# Reading a nanobody's interface with a Desulfosarcina adhesin

The target is an adhesin from Desulfosarcina, possibly just one domain of the protein. The binder is a 124-residue nanobody, numbered sequentially along its chain rather than by an antibody scheme.

Target sequence: MLTVTGSAAQAVAEYFKTMEVKPVRIFLSQGCGGRQLAMALDEAKPSDAVVETGGFQFIMDRTLLDQAQSVQIDYADMGFRISSSLELAGGCRGCDTTGCCCS

Starting nanobody: QVQLQESGGGLVQAGGSLRLSCAASEHSSSILTVGWFRQAPGKEREFVAAIPVASGRTYYADSVKGRFTISRDNAKRTQYLQMSSLKPEDTAVYYCAASDVFPNYGDADDYGYWGQGTQVTVSS

Co-folded model of the target and the binder:
């Protein structure tokens, strides 16, 4: 289940005050600290689950959402925070190198 | 592809001021937030400041609040970091960064575009 808090919906609305409204995609991103969920602008696809809240569409690949089971999008003082039941590798362990995998 | 280029670094005495600039090589409608990070020798890269391109609301690390100001000229695709009341502990390489995701502003992993860095040295 994909949940967007009121604070997150309002924060997204701030971005769209001066920009064209587009669907917001939740996807799995590879960062230096390991895999994490991220949120970006994108176009909806037939394979997406679509959740409409606060006047905006939030989209996520159905297979990924099923794996995550629950996904919550929140907004705090320092920005967006996405949480889920999805198992994520922490740190650079998933890269298995001596260097950081930030690039 | 978006490339970021910093300028304005240099040597300055403690208490002084310096303005850094960062220009993007091309427009990208997917860029949602721009910011600055810094890294001193032997330390981890740390967040300095961020500004979402759409709202203009500014965010700062506690260590720089009241002394640094981030701003952006969207028409020029250029962001600025005005640094005042500089201290020796502000000595670092300063990096311009941009994000195409809705980020946690202080999390470097949420920024996908980085400049080469510009050295700022504050002498006592």
């Amino acid at each position: 289940m994909l949940t967007v808090t009121g604070s997150a919906a309002q924060a997204v609305a701030e971005y769209f005050k001066t920009m064209e409204v587009k669907p917001v995609r939740i996807f799995l991103s590879q960062g230096c600290g390991g895999r994490q969920l991220a949120m970006a602008l994108d176009e909806a696809k037939p394979s997406d689950a679509v959740v409409e809240t606060g006047g905006f569409q939030f989209i996520m690949d159905r297979t990924l959402l099923d794996q995550a089971q629950s996904v919550q999008i929140d907004y705090a003082d320092m920005g967006f925070r996405i949480s889920s039941s999805l198992e994520l590798a922490g740190g650079c362990r998933g890269c298995d190198t001596t260097g950081c995998c930030c690039s | 592809q978006v490339q970021l280029q910093e300028s304005g670094g240099g040597l300055v005495q403690a208490g002084g001021s310096l303005r850094l600039s960062c220009a993007a090589s091309e427009h990208s409608s997917s860029i949602l937030t721009v910011g600055w990070f810094r890294q001193a020798p032997g330390k981890e890269r740390e967040f300095v400041a961020a500004i979402p391109v759409a709202s203009g609301r500014t965010y700062y690390a506690d260590s720089v609040k009241g002394r640094f100001t981030i701003s952006r000229d969207n028409a020029k695709r250029t962001q600025y970091l005005q640094m005042s009341s500089l201290k020796p502990e502000d000595t670092a390489v300063y990096y311009c960064a941009a994000s195409d995701v809705f980020p946690n502003y202080g999390d470097a992993d949420d920024y996908g575009y980085w400049g080469q860095g510009t050295q700022v040295t504050v002498s006592s």

The site combines a helix carrying the target's Y15, the loop after it (T18, M19), and a largely hydrophobic surface that includes M39, L41, M78 and F80. The starting nanobody meets the helix and loop with CDR1 and CDR2, while CDR3 lies against the hydrophobic surface. All structures and outcomes here are computed predictions, not measurements.

## Trial 1: P52I and Y105L

Does the variant with P52I and Y105L bind better or worse than the starting design?

Result: Better; predicted binding improves. In CDR2, P52 has no consistent contact, whereas I52 rests against the target's E14 and Y15. The binder's S55 also gains a hydrogen bond to E14 and contact with K17. In CDR3, L105 keeps the tyrosine's packing and backbone hydrogen bond with target M78 but gives up G79. The binder's Y59 and V101 lose their contacts with Y75 and F27, respectively.

A closer fit of CDR2 to the helix plausibly outweighs these losses, though neither substitution is tested alone. Both carry forward in the running best.

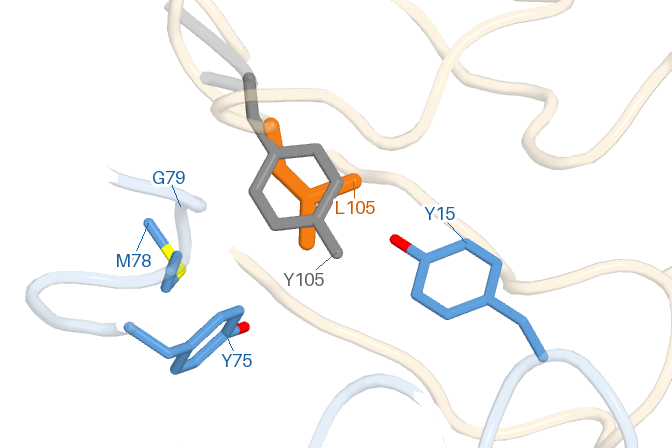
Y105L beside target Y15, Y75, M78 and G79, with the old side chain gray, the new one orange and target residues blue. Here and below, any dashes link polar atoms that lie close in one sampled model; some don't hold up in repeat predictions, and the text doesn't count them.

## Trial 2: I52H and F102W

With I52H and F102W, is binding tightened or loosened?

Result: Greatly loosened, by the look of the prediction. In the running best, CDR3's F102 nestles among the target's Y15, F16, V24, M39, A40, L41 and F80, with a backbone hydrogen bond to M39. The variant has no reliable placement on the target. Tryptophan may be too large for that pocket, or histidine may suit the helix less than I52 does. Neither is kept.

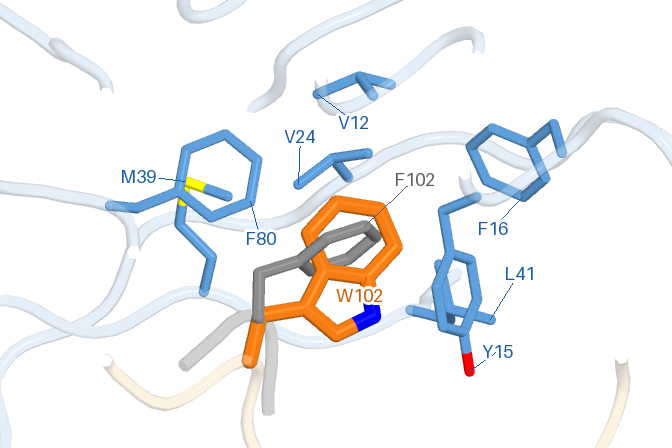
F102W among target Y15, F16, V24, M39, L41 and F80.

## Trial 3: S55T

How is the binding outcome of S55T best characterised?

Result: Impaired binding, as modelled. The binder's S55 hydrogen-bonds to both the side chain and backbone of target E14. Threonine still touches E14 and K17 but makes neither bond, and the binder's I52 slips off E14. A hydrogen bond from the binder's D110 to target Q36 does not compensate. The extra methyl group probably prevents the hydroxyl from sitting where serine's does, so S55 stays.

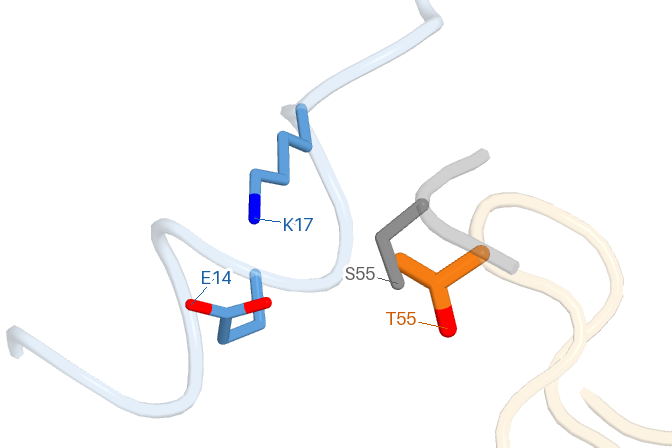
S55T next to target E14 and K17.

## Trial 4: S55H and N104Y

What happens to binding with S55H and N104Y?

Result: It is predicted to weaken. In CDR3, N104 touches target G79; tyrosine adds contact with M78 and R81 and a hydrogen bond to R81. H55, however, only grazes E14 and Y15, without serine's hydrogen bonds. The nanobody shifts, and its I52, Y59 and F102 lose contact with E14, M78 and F16, respectively. The local gains apparently cannot pay for the disturbance, and the pair is dropped.

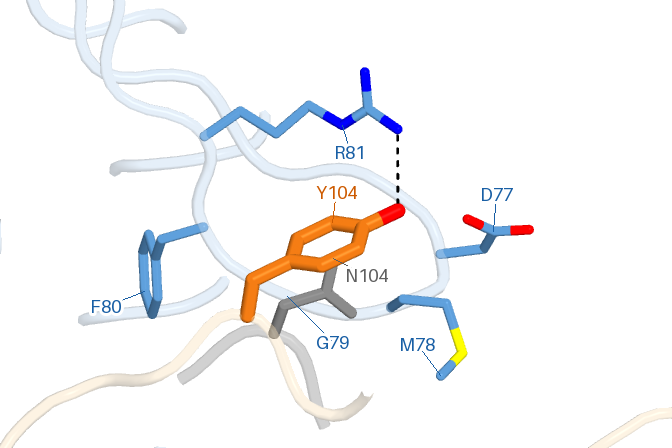
N104Y near target M78, G79, F80 and R81.

## Trial 5: S29A and S55D

Would S29A with S55D bind better or worse than the running best?

Result: Far worse; predicted binding drops sharply, and the model finds no convincing complex. CDR1's S29 only brushes target L41, so it has little contact to lose. Aspartate at 55 would replace a hydrogen-bond donor with a negative charge beside target E14. Repulsion is a likely explanation, although S29A cannot be cleared. Both are discarded.

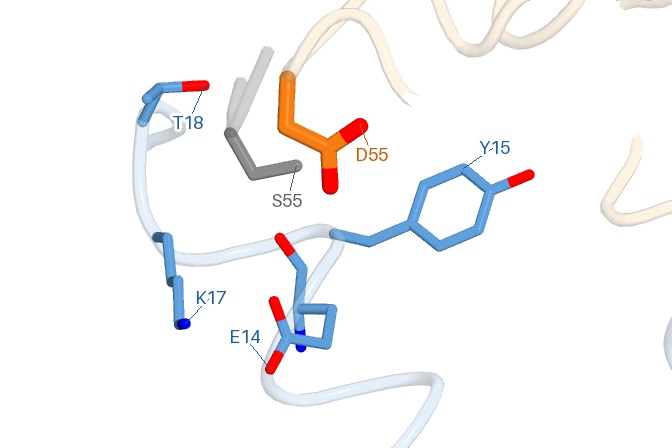
S55D beside target E14, Y15, K17 and T18.

## Trial 6: Y59H

Does Y59H tighten or loosen binding?

Result: Seemingly neither, in the prediction. Tyrosine and histidine at this CDR2 position both lie against target M78. Tyrosine's hydrogen bond to target Y75 is already gone in the running best, so a smaller ring appears sufficient. With no clear gain, Y59 stays.

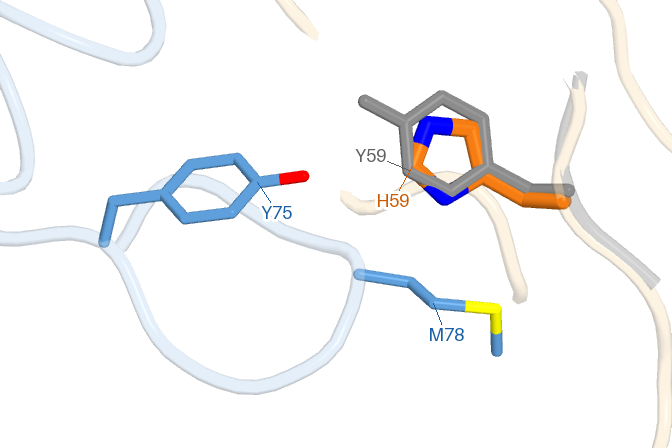
Y59H near target Y75 and M78.

## Trial 7: S55H and Y59K

What is the binding outcome of S55H with Y59K?

Result: Severely impaired binding is predicted, with no dependable binding arrangement. The substitutions remove the serine that bonds to target E14 and the ring that covers target M78. S55H does less harm in trial 4, so a flexible, charged lysine at 59 may add to the damage, though the partner substitutions differ. Neither carries forward.

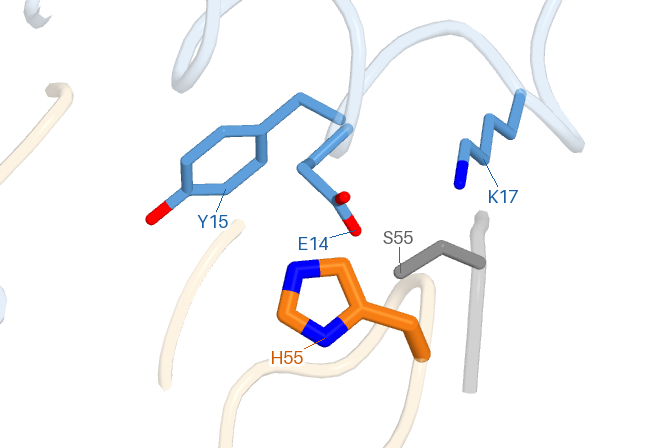
S55H beside target E14, Y15 and K17.

## Trial 8: I52E and L105V

What happens to binding if I52E and L105V go in together?

Result: Nothing much; predicted binding is roughly unchanged. V105 preserves leucine's packing and backbone bond with target M78. E52 keeps contact with target Y15 but leaves E14, perhaps because like charges repel.

The nanobody shifts, and target E14 loses a hydrogen bond from S55 and a salt bridge from R57. In exchange, the binder's R57 bonds to the backbone of target A11, and its L32 and S55 make new contacts with Y15. These trades seem to balance, and the running best stands.

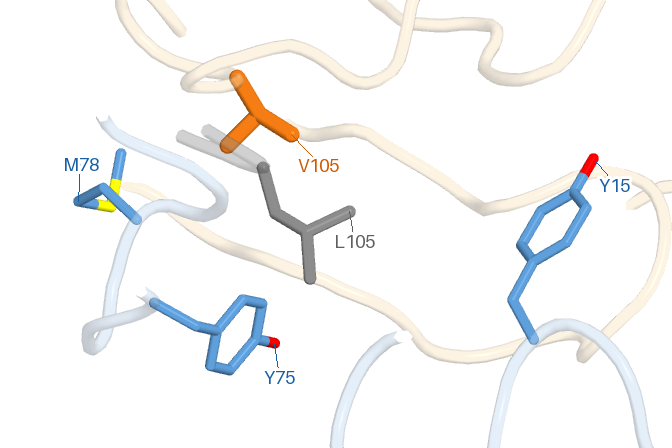
L105V near target Y15, Y75 and M78.

## Trial 9: P103R

Is P103R a better or worse binder than the running best?

Result: Worse; computed binding drops. CDR3's P103 leans on target Y15 and shares a backbone hydrogen bond with F80. Arginine keeps that bond and leaves Y15, instead touching A38 and hydrogen-bonding to Q36 and the backbone of L37. Added polar contacts can be worth little when they must displace water, and proline may also hold the loop in shape beside F102. P103 stays.

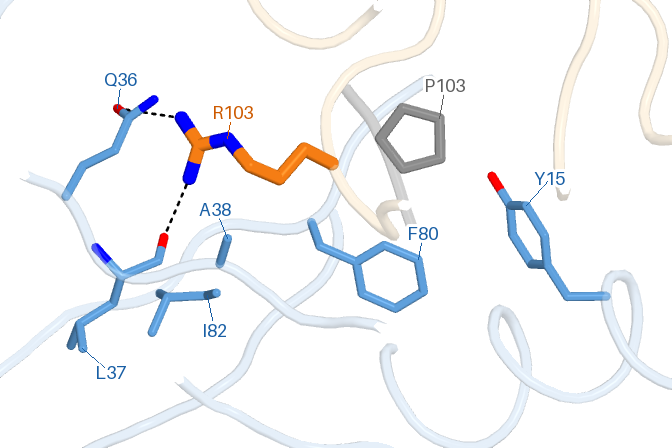
P103R among target Y15, Q36, L37, A38 and F80.

## Trial 10: F102R and P103I

With F102R and P103I, does the grip tighten or loosen?

Result: It loosens greatly in the prediction, and no trustworthy complex emerges. Arginine offers a charge to the hydrophobic pocket that phenylalanine fills, while isoleucine removes the proline resting on target Y15. Burying a charge is costly, but either change could contribute. Both are dropped.

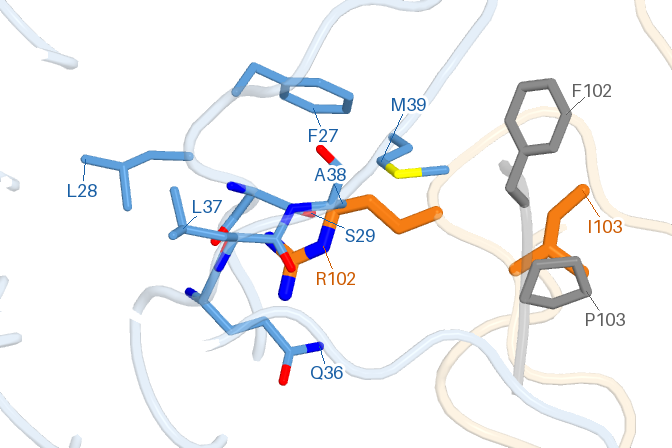
F102R and P103I, with the variant laid onto the earlier design's pose, near target F27, Q36, L37, A38 and M39.

## Trial 11: Y59G and F102H

How does binding fare with Y59G and F102H?

Result: It is heavily impaired, as computed, and the nanobody's position becomes uncertain. Glycine leaves no side chain to cover target M78. Histidine keeps a ring at 102, but a smaller, more polar one that probably suits the pocket around target Y15, M39 and F80 poorly. The effects cannot be separated, and neither is kept.

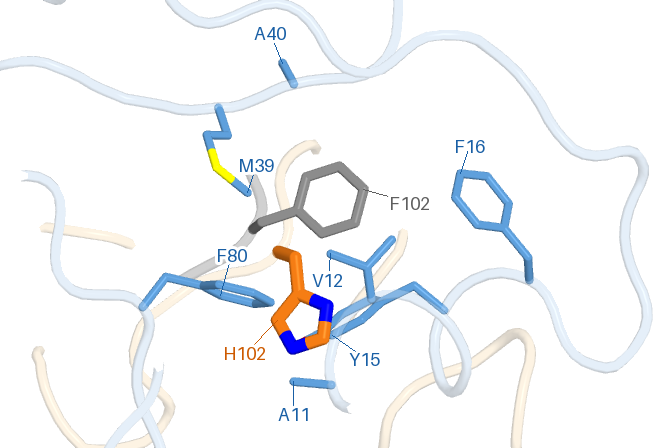
F102H, with the variant laid onto the earlier design's pose, near target Y15, F16, M39 and F80.

## Trial 12: S55V and V101L

What do S55V and V101L do to binding?

Result: Predicted binding gets weaker. CDR3's V101 only skims target M39 and A40, whereas leucine settles against F27 and A38. Valine at 55 has no hydroxyl and retains only the contact with target K17. The binder's I52 also loses E14, and its L32 loses L41. As with threonine, losing the E14 hydrogen bonds is a plausible cost, which may mask any benefit of L101. The pair is set aside.

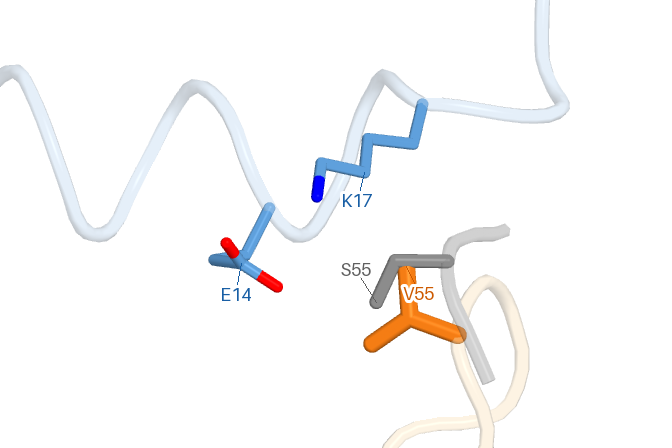
S55V next to target E14 and K17.

## Trial 13: F102W and L105N

Does F102W with L105N bind better or worse than the running best?

Result: Far worse; modelled binding falls steeply, with no credible docking. Asparagine replaces the leucine against target M78 with a polar group, and tryptophan again enlarges the ring in the pocket. F102W now accompanies a large drop with different partners, which strengthens the suspicion that it does not fit. Neither is retained.

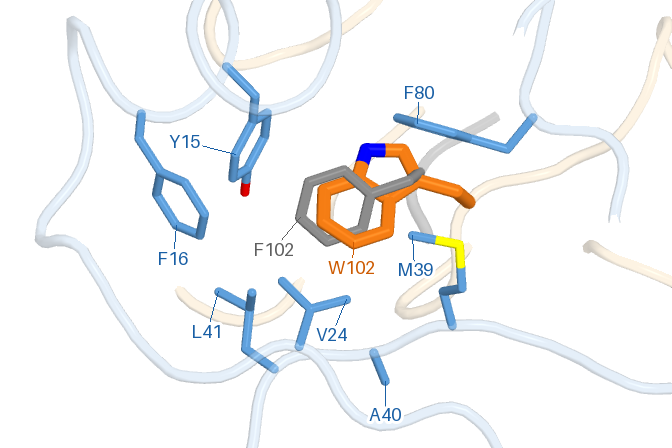
F102W within reach of target Y15, F16, V24, M39, A40, L41 and F80.

## Trial 14: A54S and D109W

With A54S and D109W, is binding tightened or loosened?

Result: Tightened, going by the prediction. CDR2's A54 touches target Y15 and M19, and its backbone hydrogen-bonds to T18. Serine gives up M19 but adds hydrogen bonds to the T18 side chain and the backbone of Y15, K17 and T18. A small hydroxyl suits the end of a helix, where backbone groups lack partners. In CDR3, D109 has no lasting contact, while tryptophan reaches target C32. Either may supply the gain, and both join the running best.

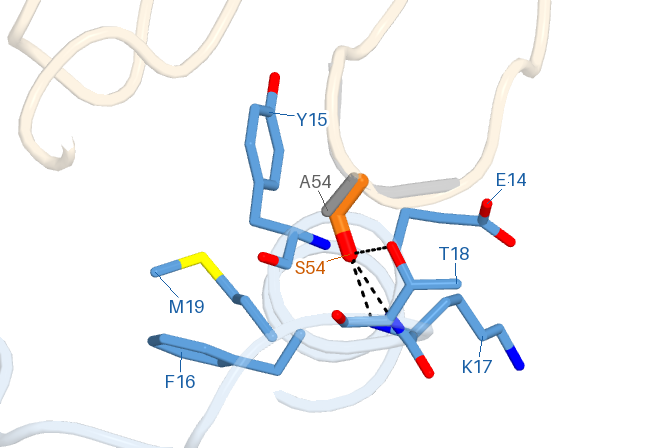
A54S beside target Y15, K17, T18 and M19.

## Trial 15: R57Y and L105N

How would you characterise binding with R57Y and L105N?

Result: Impaired, according to the model. CDR2's R57 forms a salt bridge with target E14, which tyrosine can only lean against. N105 loses leucine's packing and backbone bond with target M78 and just grazes R81. The binder's F102 also loses F16, while its P103 and N104 find new contacts with F80 and R81. Giving up both a charge pair and a hydrophobic contact probably explains the decline. R57 and L105 stay.

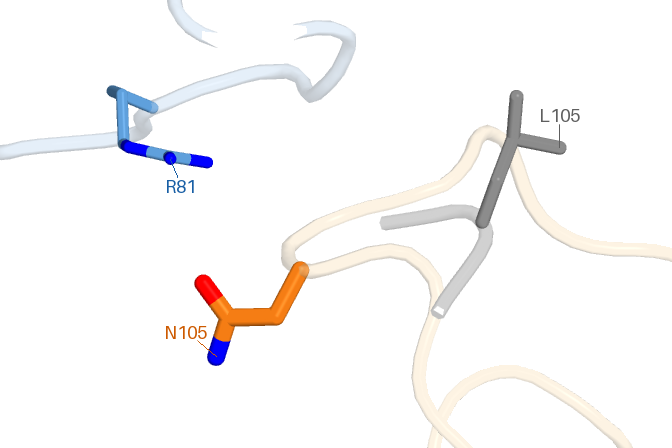
L105N near target R81, with the old binder laid onto the new pose.

## Trial 16: I52M and N104H

What happens to binding with I52M and N104H?

Result: It is expected to get much weaker, and no binding position is predicted with confidence. I52 normally rests on target E14 and Y15, and N104 on G79. Both positions accept other side chains in earlier variants without the complex being lost, so the contacts do not explain so large a drop. Neither substitution is kept.

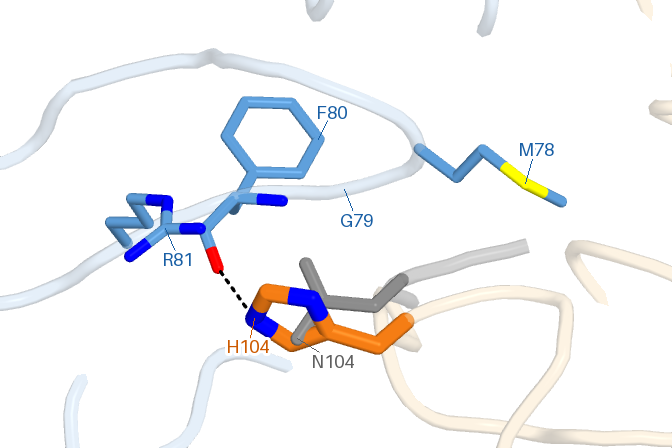
N104H near target M78, G79, F80 and R81.

## Trial 17: V101I

Would V101I bind better or worse than the running best?

Result: Better; predicted binding improves. Valine lightly touches target F27, M39 and A40, and isoleucine extends that light contact to A38. The binder's framework residue F47 also regains contact with target M78. The extra carbon may fill a little hydrophobic space while preserving valine's branched shape, though such faint contacts only partly explain the gain. I101 joins the running best.

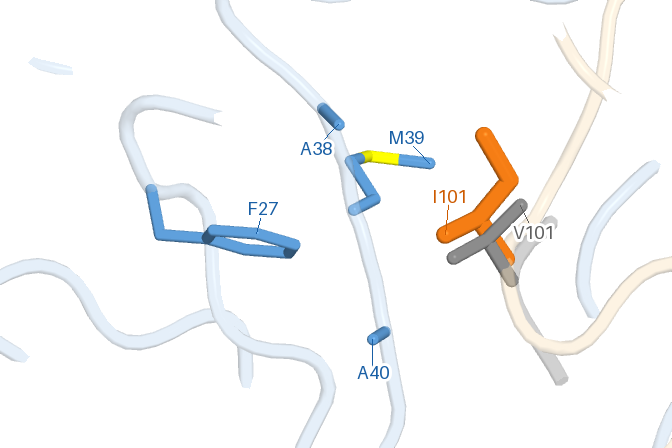
V101I beside target F27, A38, M39 and A40.

## Trial 18: S54T and Y59D

Do S54T and Y59D tighten or loosen binding?

Result: They loosen it greatly, by the look of the model. T54 keeps its own backbone bond to target T18, bonds to the backbone of Y15 and touches M19, but loses serine's other bonds to K17 and T18. D59 still meets target M78, now placing a charge against a hydrophobic side chain. The binder's F47, I52 and S55 lose M78, E14 and K17, respectively. Crowding at 54 and charge at 59 could both be responsible, and neither is kept.

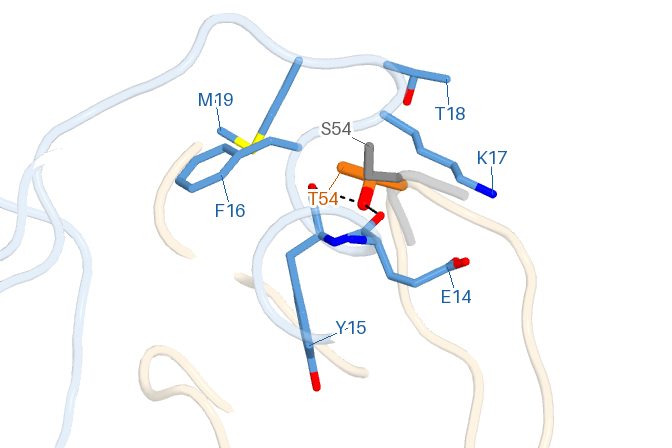
S54T beside target Y15, K17, T18 and M19.

## What this target wants from a binder

The best design overall comes from trial 17 and carries P52I, A54S, V101I, Y105L and D109W. Its predicted binding is far better than the starting design's, with moderate confidence in the modelled interface.

Final nanobody: QVQLQESGGGLVQAGGSLRLSCAASEHSSSILTVGWFRQAPGKEREFVAAIIVSSGRTYYADSVKGRFTISRDNAKRTQYLQMSSLKPEDTAVYYCAASDIFPNLGDAWDYGYWGQGTQVTVSS

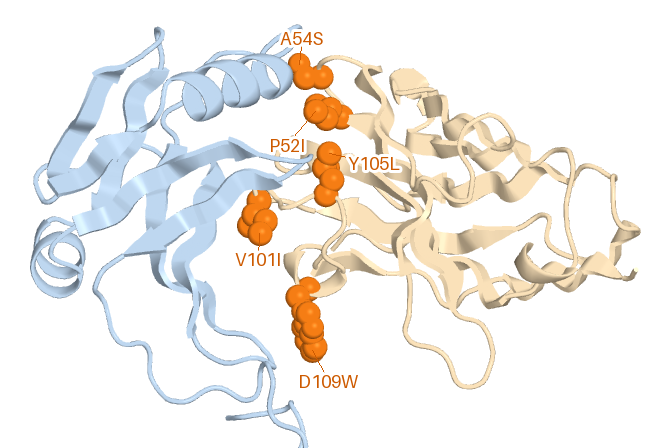
The whole final complex, with the target pale blue, the binder pale orange and side chains that differ from the start as orange spheres.

The predictions favor phenylalanine at binder position 102, in the pocket lined by target Y15, F16, V24, M39, L41 and F80. Every replacement accompanies a large drop, though always alongside another substitution. Isoleucine at 101 and proline at 103 are its preferred neighbors.

Along the target's helix and the following loop, the predictions favor small hydroxyl side chains: S54 toward K17 and T18, and S55 toward E14. I52 supplies packing on E14 and Y15, and R57 offsets E14's charge. Target M78 appears to suit a ring at binder position 59 and a branched hydrophobic residue at 105. At the edge, the binder's W109 lies against target C32 and R93, and its D107 forms a salt bridge with R93.

The predictions argue against larger side chains at 55, even threonine, against bulkier or polar residues at 102, and against charges facing M78. New contacts appear to help most when they leave these existing ones intact.